Biochemist: The target is an HPt domain-containing protein from Vibrio: MQEDLEQLRDTKPERATTLQVLHRIKGGLSSIGHFPLEQLIKVEEKELKARNNTVEETNLNTIKLISHSVQSVKDWLDMNNVGN

The starting design is a 78-residue minibinder: SPEEAIALLNLIAELVKSAEAKLVKKDPEEGYRAGNEIFSLIRRAKELIENPGEGSKEEIKRILDEIEERARKLVLLA

Backbone model:
Amino acid sequence: MQEDLEQLRDTKPERATTLQVLHRIKGGLSSIGHFPLEQLIKVEEKELKARNNTVEETNLNTIKLISHSVQSVKDWLDMNNVGN
Amino acid sequence: SPEEAIALLNLIAELVKSAEAKLVKKDPEEGYRAGNEIFSLIRRAKELIENPGEGSKEEIKRILDEIEERARKLVLLA
Repeated sequence: MQEDLEQLRDTKPERATTLQVLHRIKGGLSSIGHFPLEQLIKVEEKELKARNNTVEETNLNTIKLISHSVQSVKDWLDMNNVGN
Repeated sequence: SPEEAIALLNLIAELVKSAEAKLVKKDPEEGYRAGNEIFSLIRRAKELIENPGEGSKEEIKRILDEIEERARKLVLLA
């Protein structure tokens, strides 16, 4: 049974569940030293904890985080000349 | 290092999981279908990053663009 893992995938898109996801991601980014994305996550956590964001604003921030992460991988590919 | 790129892809996967969960509540079939397609793309990108060959950079960039496009749609539907 995957009950522990499924608790992390709560089917309600509530602020508490989103904060848990953001906290885990922040820990991973801190481990690899990706400070710019870590700072973006910290800002979103703070705003969500303060209940400043609507659901629509949270979705737009999620899209922004995805776009920044994609660009970061692209930048990494170029810096490391992957696949020559 | 490949660990940085893998961590960034895992970040994207976590954000997609969160959006998938929201859409599954409304439309389980579409939610899981859309999420699984993105997870397959993420897995493919990880494989290419870990075992790169000729042309891998361009292929990974194409996969990343598709991940971004599909993930944006998934988030907006959630």

Where do they meet?

Structural biologist: Binder helices 1 and 3 cover a largely hydrophobic target surface that includes Ile25, Ile63, Ile66, Val73 and Trp76, flanked by charged Lys74 and Asp78. Every structure and binding outcome here is computed, not measured.

Biochemist: With that design as the template, what do Pro2Met, Leu11Phe and Lys57Met do?

Structural biologist: Predicted binding is about the same, so the template stays. Phe11 leaves target Leu29 and reaches Leu37, Ile41, Leu65 and Ser69, while Met2 meets target Trp76. Losing the salt bridge from Lys57 to target Asp78 may offset that packing.

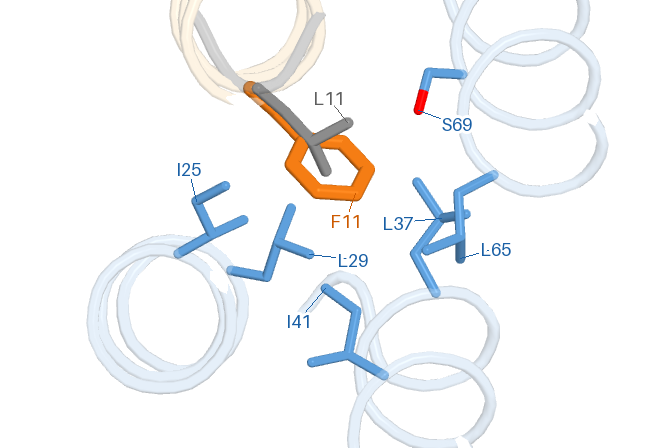
Leu11Phe near target Ile25, Leu37 and Ile41, with the old side chain gray, the new orange and target residues blue. Here and below, any dashes link polar atoms that lie close in one sampled model; only those that persist from model to model count as bonds in the text.

Biochemist: And Leu8Pro, Glu14Ser and Lys61Tyr?

Structural biologist: This mutant is a better predicted binder and becomes the template. In helix 1, Pro8 keeps target His34, Ser72 and Val73 and adds Leu37 and Ser69. In helix 3, Tyr61 trades a salt bridge to target Asp78 for a hydrogen bond and lies against Lys74 and Leu77. These gains may outweigh losing Glu14's salt bridge to target Arg24.

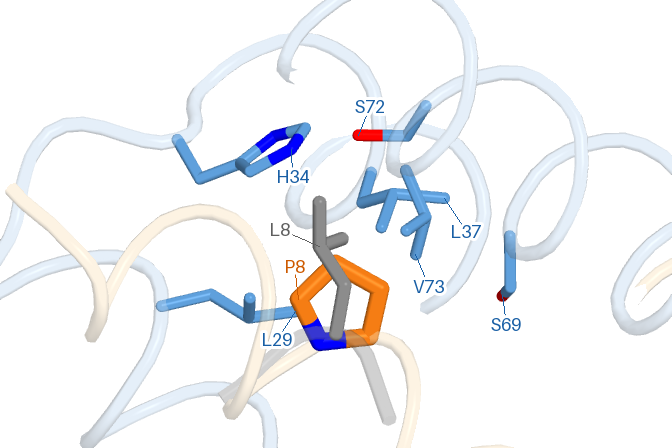
Leu8Pro among target His34, Leu37, Ser69 and Val73.

Biochemist: What about Glu4Gly, Gly53Tyr and Lys57Ile?

Structural biologist: The modelled interaction hardly changes. Ile57 contacts target Leu77 but cannot pair with Asp78. Gly4 only grazes target Trp76, and Tyr53 finds little to touch.

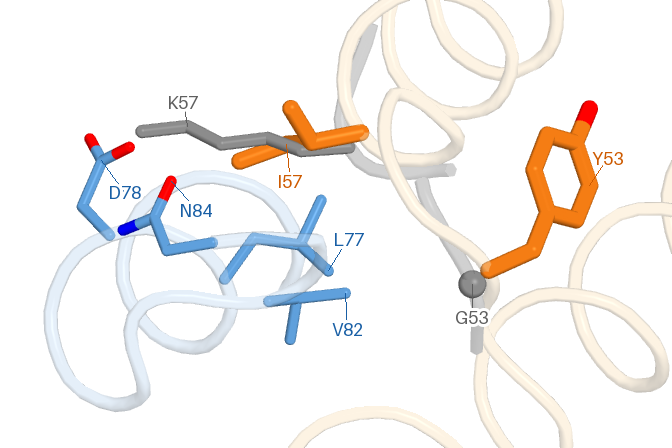
Lys57Ile and Gly53Tyr with target Leu77, Asp78 and Val82.

Biochemist: How do Pro2Val, Glu3Val and Leu15Val fare?

Structural biologist: Predicted binding holds roughly level. The shorter Val15 keeps target Ile66 but loses Thr62 and Leu65. Val2 gains target Trp76, perhaps compensating, and Val3 retains target Ile32.

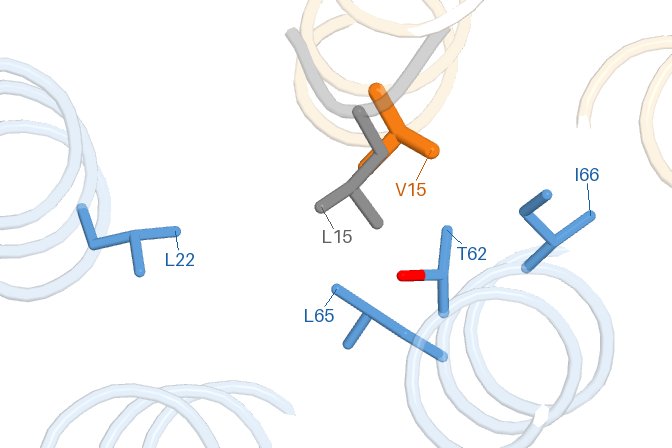
Leu15Val beside target Thr62, Leu65 and Ile66.

Biochemist: And Ala5Asn, Pro8Ala and Tyr61Phe?

Structural biologist: They are predicted to weaken binding. Ala8 only brushes the surface proline covers, and Phe61 lacks the hydroxyl that bonds to target Asp78. Either loss could matter, although Asn5 gains target Val73.

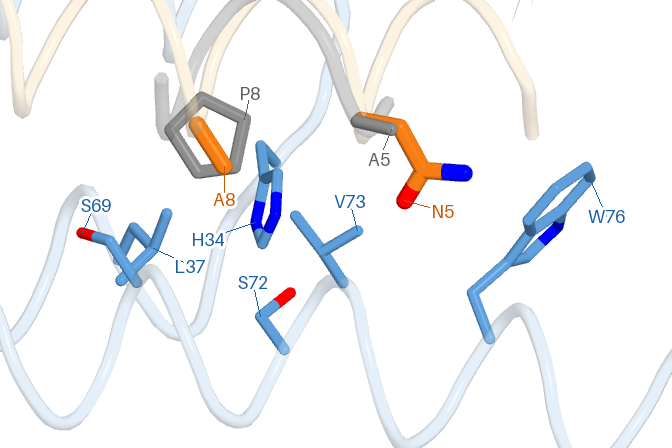
Pro8Ala and Ala5Asn near target Leu37, Val73 and Trp76.

Biochemist: What comes of Ala5Phe, Ser56Leu, Lys57Arg and Glu58Thr?

Structural biologist: The mutant is a comparable predicted binder. Arg57 preserves the salt bridge to target Asp78, Phe5 adds target Val73, and backbone hydrogen bonds form with target Gly83. Against that, Thr58 loses target Asn84 and binder Ile60 leaves target Leu77.

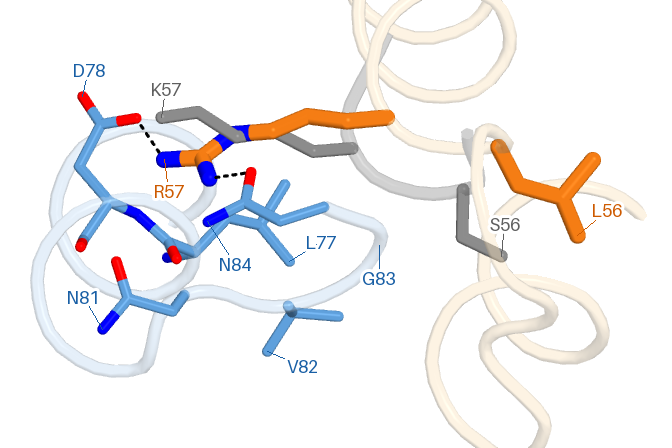
Lys57Arg and Ser56Leu with target Asp78, Gly83 and Asn84.

Biochemist: And Ser1Asp, Ile49Gln and Pro52Asp?

Structural biologist: The modelled interaction gets weaker. In the binder's loop, Asp52 exchanges packing against target Val82 for a hydrogen bond to Gly83's backbone. Asp1 and Gln49 still contact target Trp76, but polar side chains may suit this greasy patch less well.

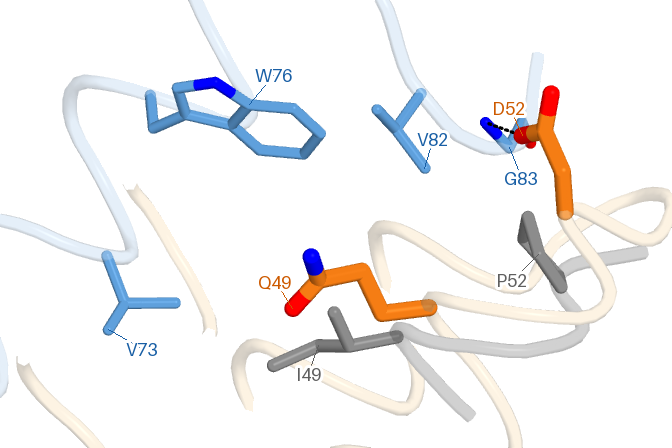
Pro52Asp and Ile49Gln near target Trp76, Val82 and Gly83.

Biochemist: What about Ile49Phe, Pro52Trp, Asp65Glu and Leu76Val?

Structural biologist: That mutant is a poorer predicted binder. Both aromatics gain target Leu77, and Glu65 keeps the salt bridge to target Lys74. The shorter Val76 nearly loses target Ile63, a possible cause, though nothing isolates it.

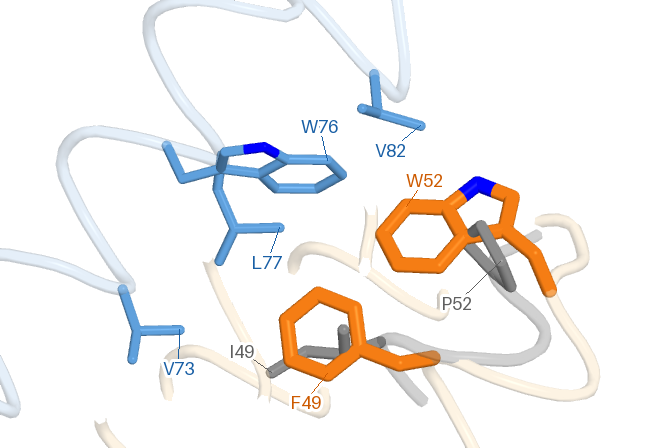
Ile49Phe and Pro52Trp beside target Trp76, Leu77 and Val82.

Biochemist: And Ile12Tyr, Pro52Phe and Tyr61Trp?

Structural biologist: They are predicted to weaken binding greatly. The binder cannot be placed reliably, so there are no new contacts to interpret. Tyr12 might crowd target Ser69 and Val70, where isoleucine fits, but all three substitutions add bulk.

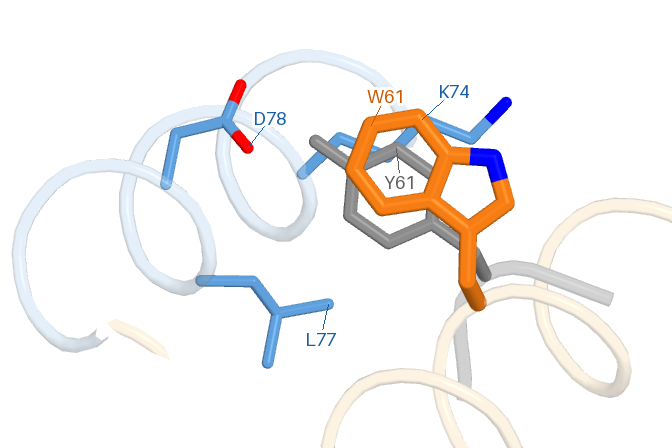
Tyr61Trp with target Lys74, Leu77 and Asp78.

Biochemist: How do Ser1Leu, Tyr61Glu and Val75Tyr compare?

Structural biologist: The modelled interaction gets weaker. Glu61 gives up tyrosine's packing and puts a negative charge beside target Asp78, which probably repels it. Leu1 keeps the backbone bond to target Trp76, and Tyr75 adds target Ile66, apparently without making up the loss.

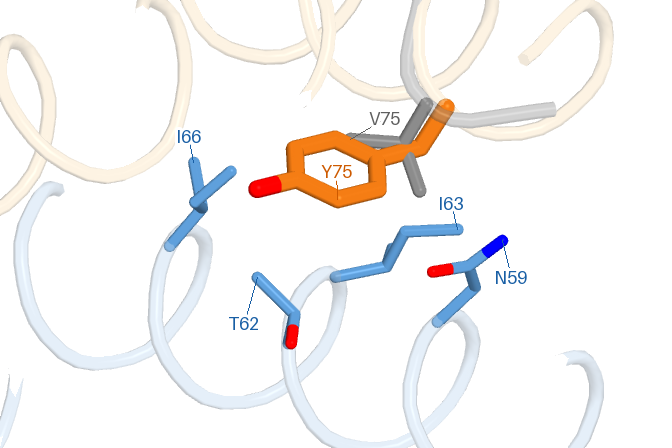
Val75Tyr among target Asn59, Thr62, Ile63 and Ile66.

Biochemist: And Leu64Tyr, Asp65Tyr and Val75Glu?

Structural biologist: This is a far poorer predicted binder, and it sits differently. Tyr64 contacts target Val70 instead of Val73 and Lys74, and Tyr65 loses the salt bridge to target Lys74. Glu75 hydrogen-bonds to target Asn59 but leaves Thr62 and Ile63. Together they seem to spoil helix 3's fit.

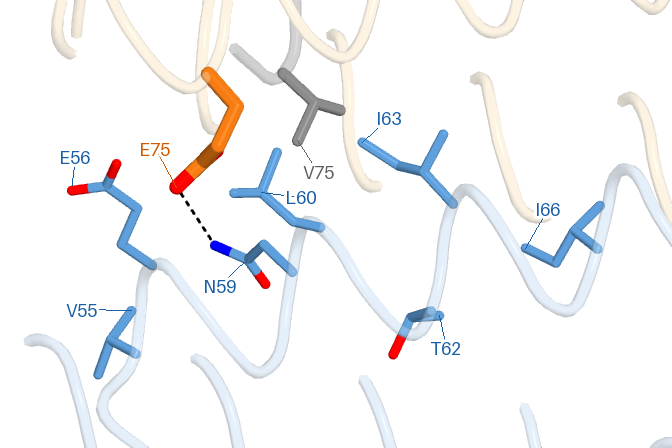
Val75Glu near target Asn59, Leu60, Thr62 and Ile63.

Biochemist: What do Ala5Val, Pro8Gln, Ser14Trp and Ser56Arg do?

Structural biologist: They are predicted to weaken binding. Gln8 hydrogen-bonds to target Ser69 but loses His34. Val5, Trp14 and Arg56 engage target Val73, Ile25 and Gly83 respectively, so the contacts offer no clear explanation.

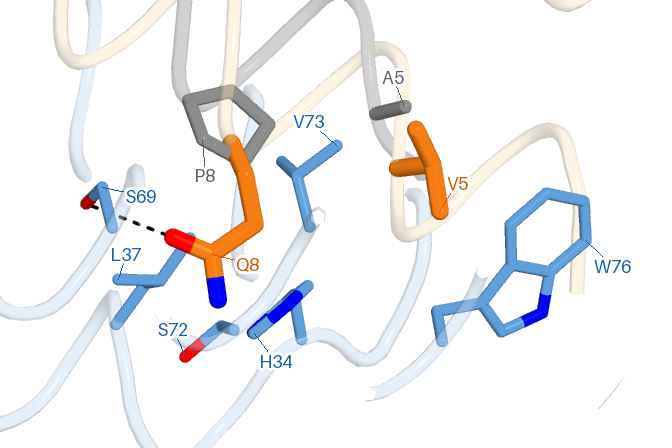
Pro8Gln and Ala5Val with target His34, Ser69 and Val73.

Biochemist: And Glu4Pro, Leu11Tyr, Ser18Glu and Arg70Lys?

Structural biologist: They are predicted to strengthen binding, and this mutant becomes the template. Along helix 1, Pro4 makes a backbone hydrogen bond to target His34, Tyr11 adds target Leu65 to Ile25 and Ile41, and the longer Glu18 hydrogen-bonds to target Thr18. Position 70 stays off the interface. The helix 1 changes are plausible causes, but their shares cannot be separated.

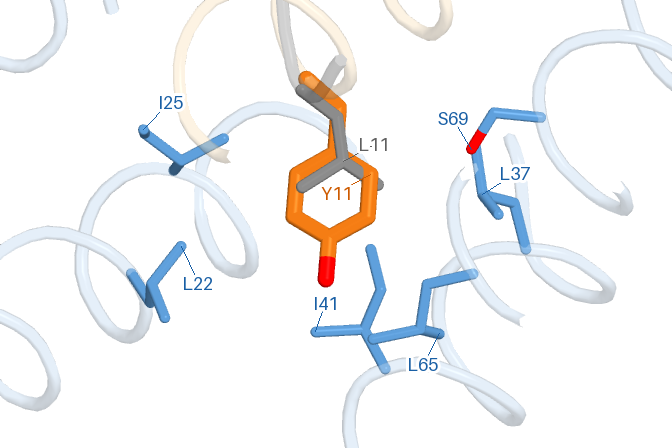
Leu11Tyr among target Ile25, Ile41 and Leu65.

Biochemist: What about Ala5Ser, Tyr11Phe, Glu18Arg and Ile60Arg?

Structural biologist: The modelled interaction gets much weaker. Ser5 and Phe11 keep the same partners, but Arg18 trades the hydrogen bond to target Thr18 for contact with Val21. Arg60 brings charge against hydrophobic target Leu77 and Val82, which may be costly.

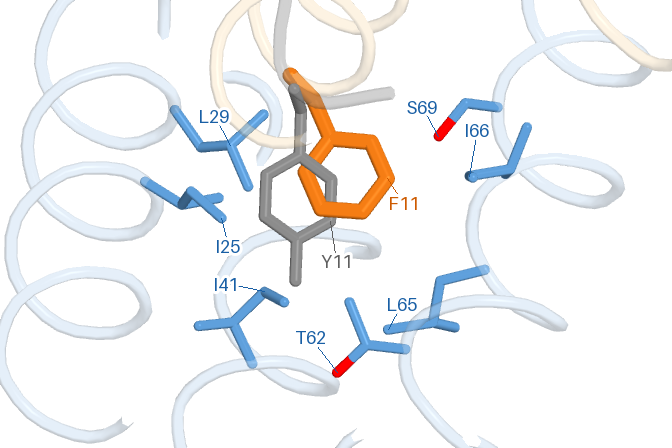
Tyr11Phe beside target Ile25, Ile41 and Leu65.

Biochemist: And Ser1Trp, Phe39Tyr and Arg72Tyr?

Structural biologist: The mutant is a poorer predicted binder. Tyr72 keeps target Ile63, adds Ile66 and hydrogen-bonds to Ser67, while Trp1 and Tyr39 have no lasting target partner. These contacts do not account for the decline.

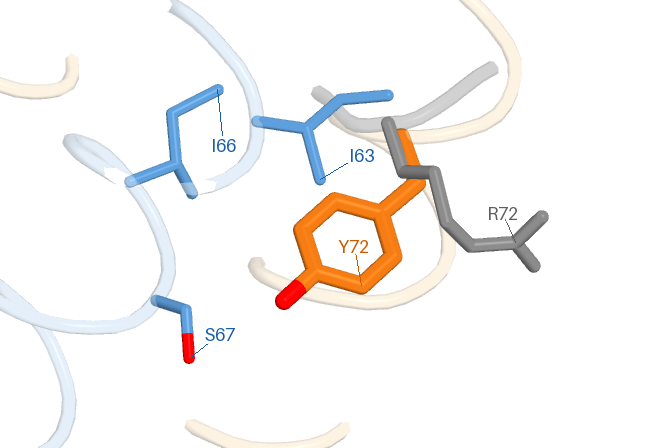
Arg72Tyr near target Ile63, Ile66 and Ser67.

Biochemist: How do Pro8His, Lys17Arg, Phe39Leu and Tyr61Lys fare?

Structural biologist: Predicted binding is essentially unchanged, and the template stays. His8 loses target His34 and Leu37 but hydrogen-bonds to Ser69, while Lys61 restores the salt bridge to target Asp78. Polar gains may balance lost packing. Positions 17 and 39 remain out of contact.

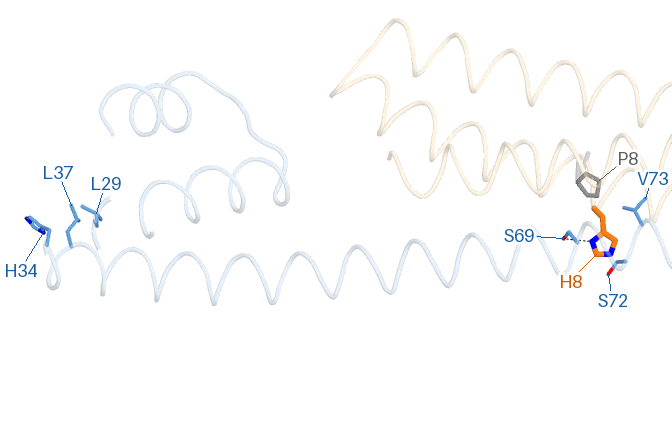
Pro8His with target His34, Leu37, Ser69 and Val73.

Biochemist: And Ile12Met, Lys17Leu, Asp65Glu and Glu68Asp?

Structural biologist: They are predicted to weaken binding. Met12 adds target Ile66, Glu65 and Asp68 preserve the bonds to target Lys74 and Ser67, and Leu17 has no steady partner. Altered side-chain lengths might strain the fit, but the contacts leave the cause unclear.

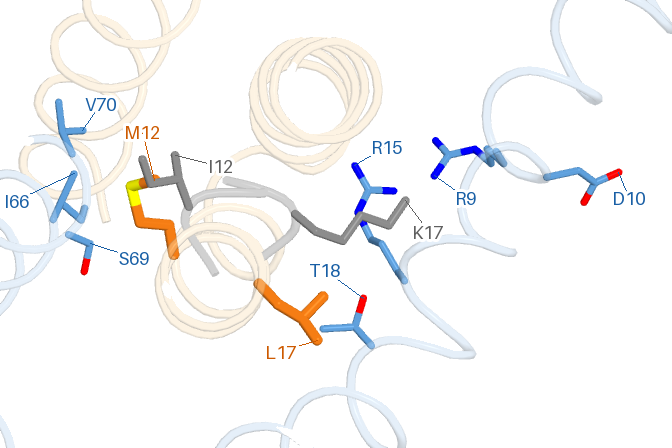
Ile12Met and Lys17Leu with target Thr18, Ile66, Ser69 and Val70.

Biochemist: Which design is best overall?

Structural biologist: The template carrying Leu8Pro, Glu14Ser and Lys61Tyr, followed by Glu4Pro, Leu11Tyr, Ser18Glu and Arg70Lys. It is a far better predicted binder than the starting design, with a confidently modelled interface.

Its sequence is: SPEPAIAPLNYIASLVKEAEAKLVKKDPEEGYRAGNEIFSLIRRAKELIENPGEGSKEEIYRILDEIEEKARKLVLLA

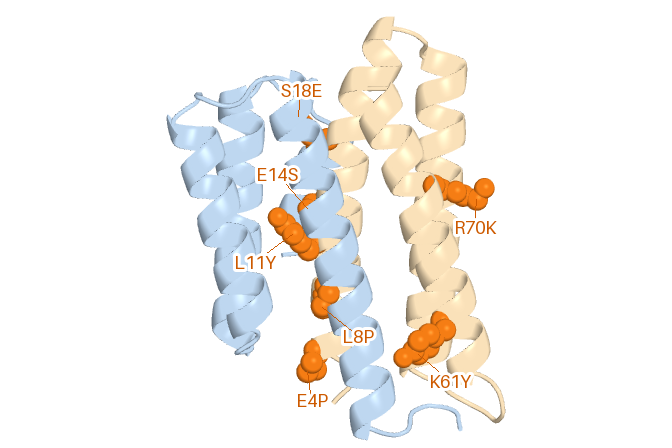
The final complex, with the target pale blue, the binder pale orange and side chains that differ from the start as orange spheres.

Biochemist: What does this target want from a binder?

Structural biologist: Substitutions come in groups, so preferences at single positions are inferences. On helix 1, the predictions favor compact Pro4 and Pro8 near target His34, Tyr11 against target Ile25, Ile41 and Leu65, and Ile12 against target Val70. They also favor an aliphatic residue at 15 and a hydrogen-bond acceptor at 18 that reaches target Thr18.

On helix 3, they favor aliphatic side chains at 60, 64, 75 and 76, covering the target from Leu77 to Ile63. Binder Asp65 complements target Lys74, while binder Lys57 and Tyr61 engage target Asp78. There is some latitude: position 57 tolerates hydrophobic replacements, and a mutant with His8 and Lys61 holds level.

The predictions disfavor mutants that place an acid beside target Asp78, put charge at binder positions 52, 60 or 75, or bring bulky rings to 12 or 64. Extra contacts alone do not ensure stronger predicted binding; the predictions favor snug hydrophobic packing with matched polar partners around it.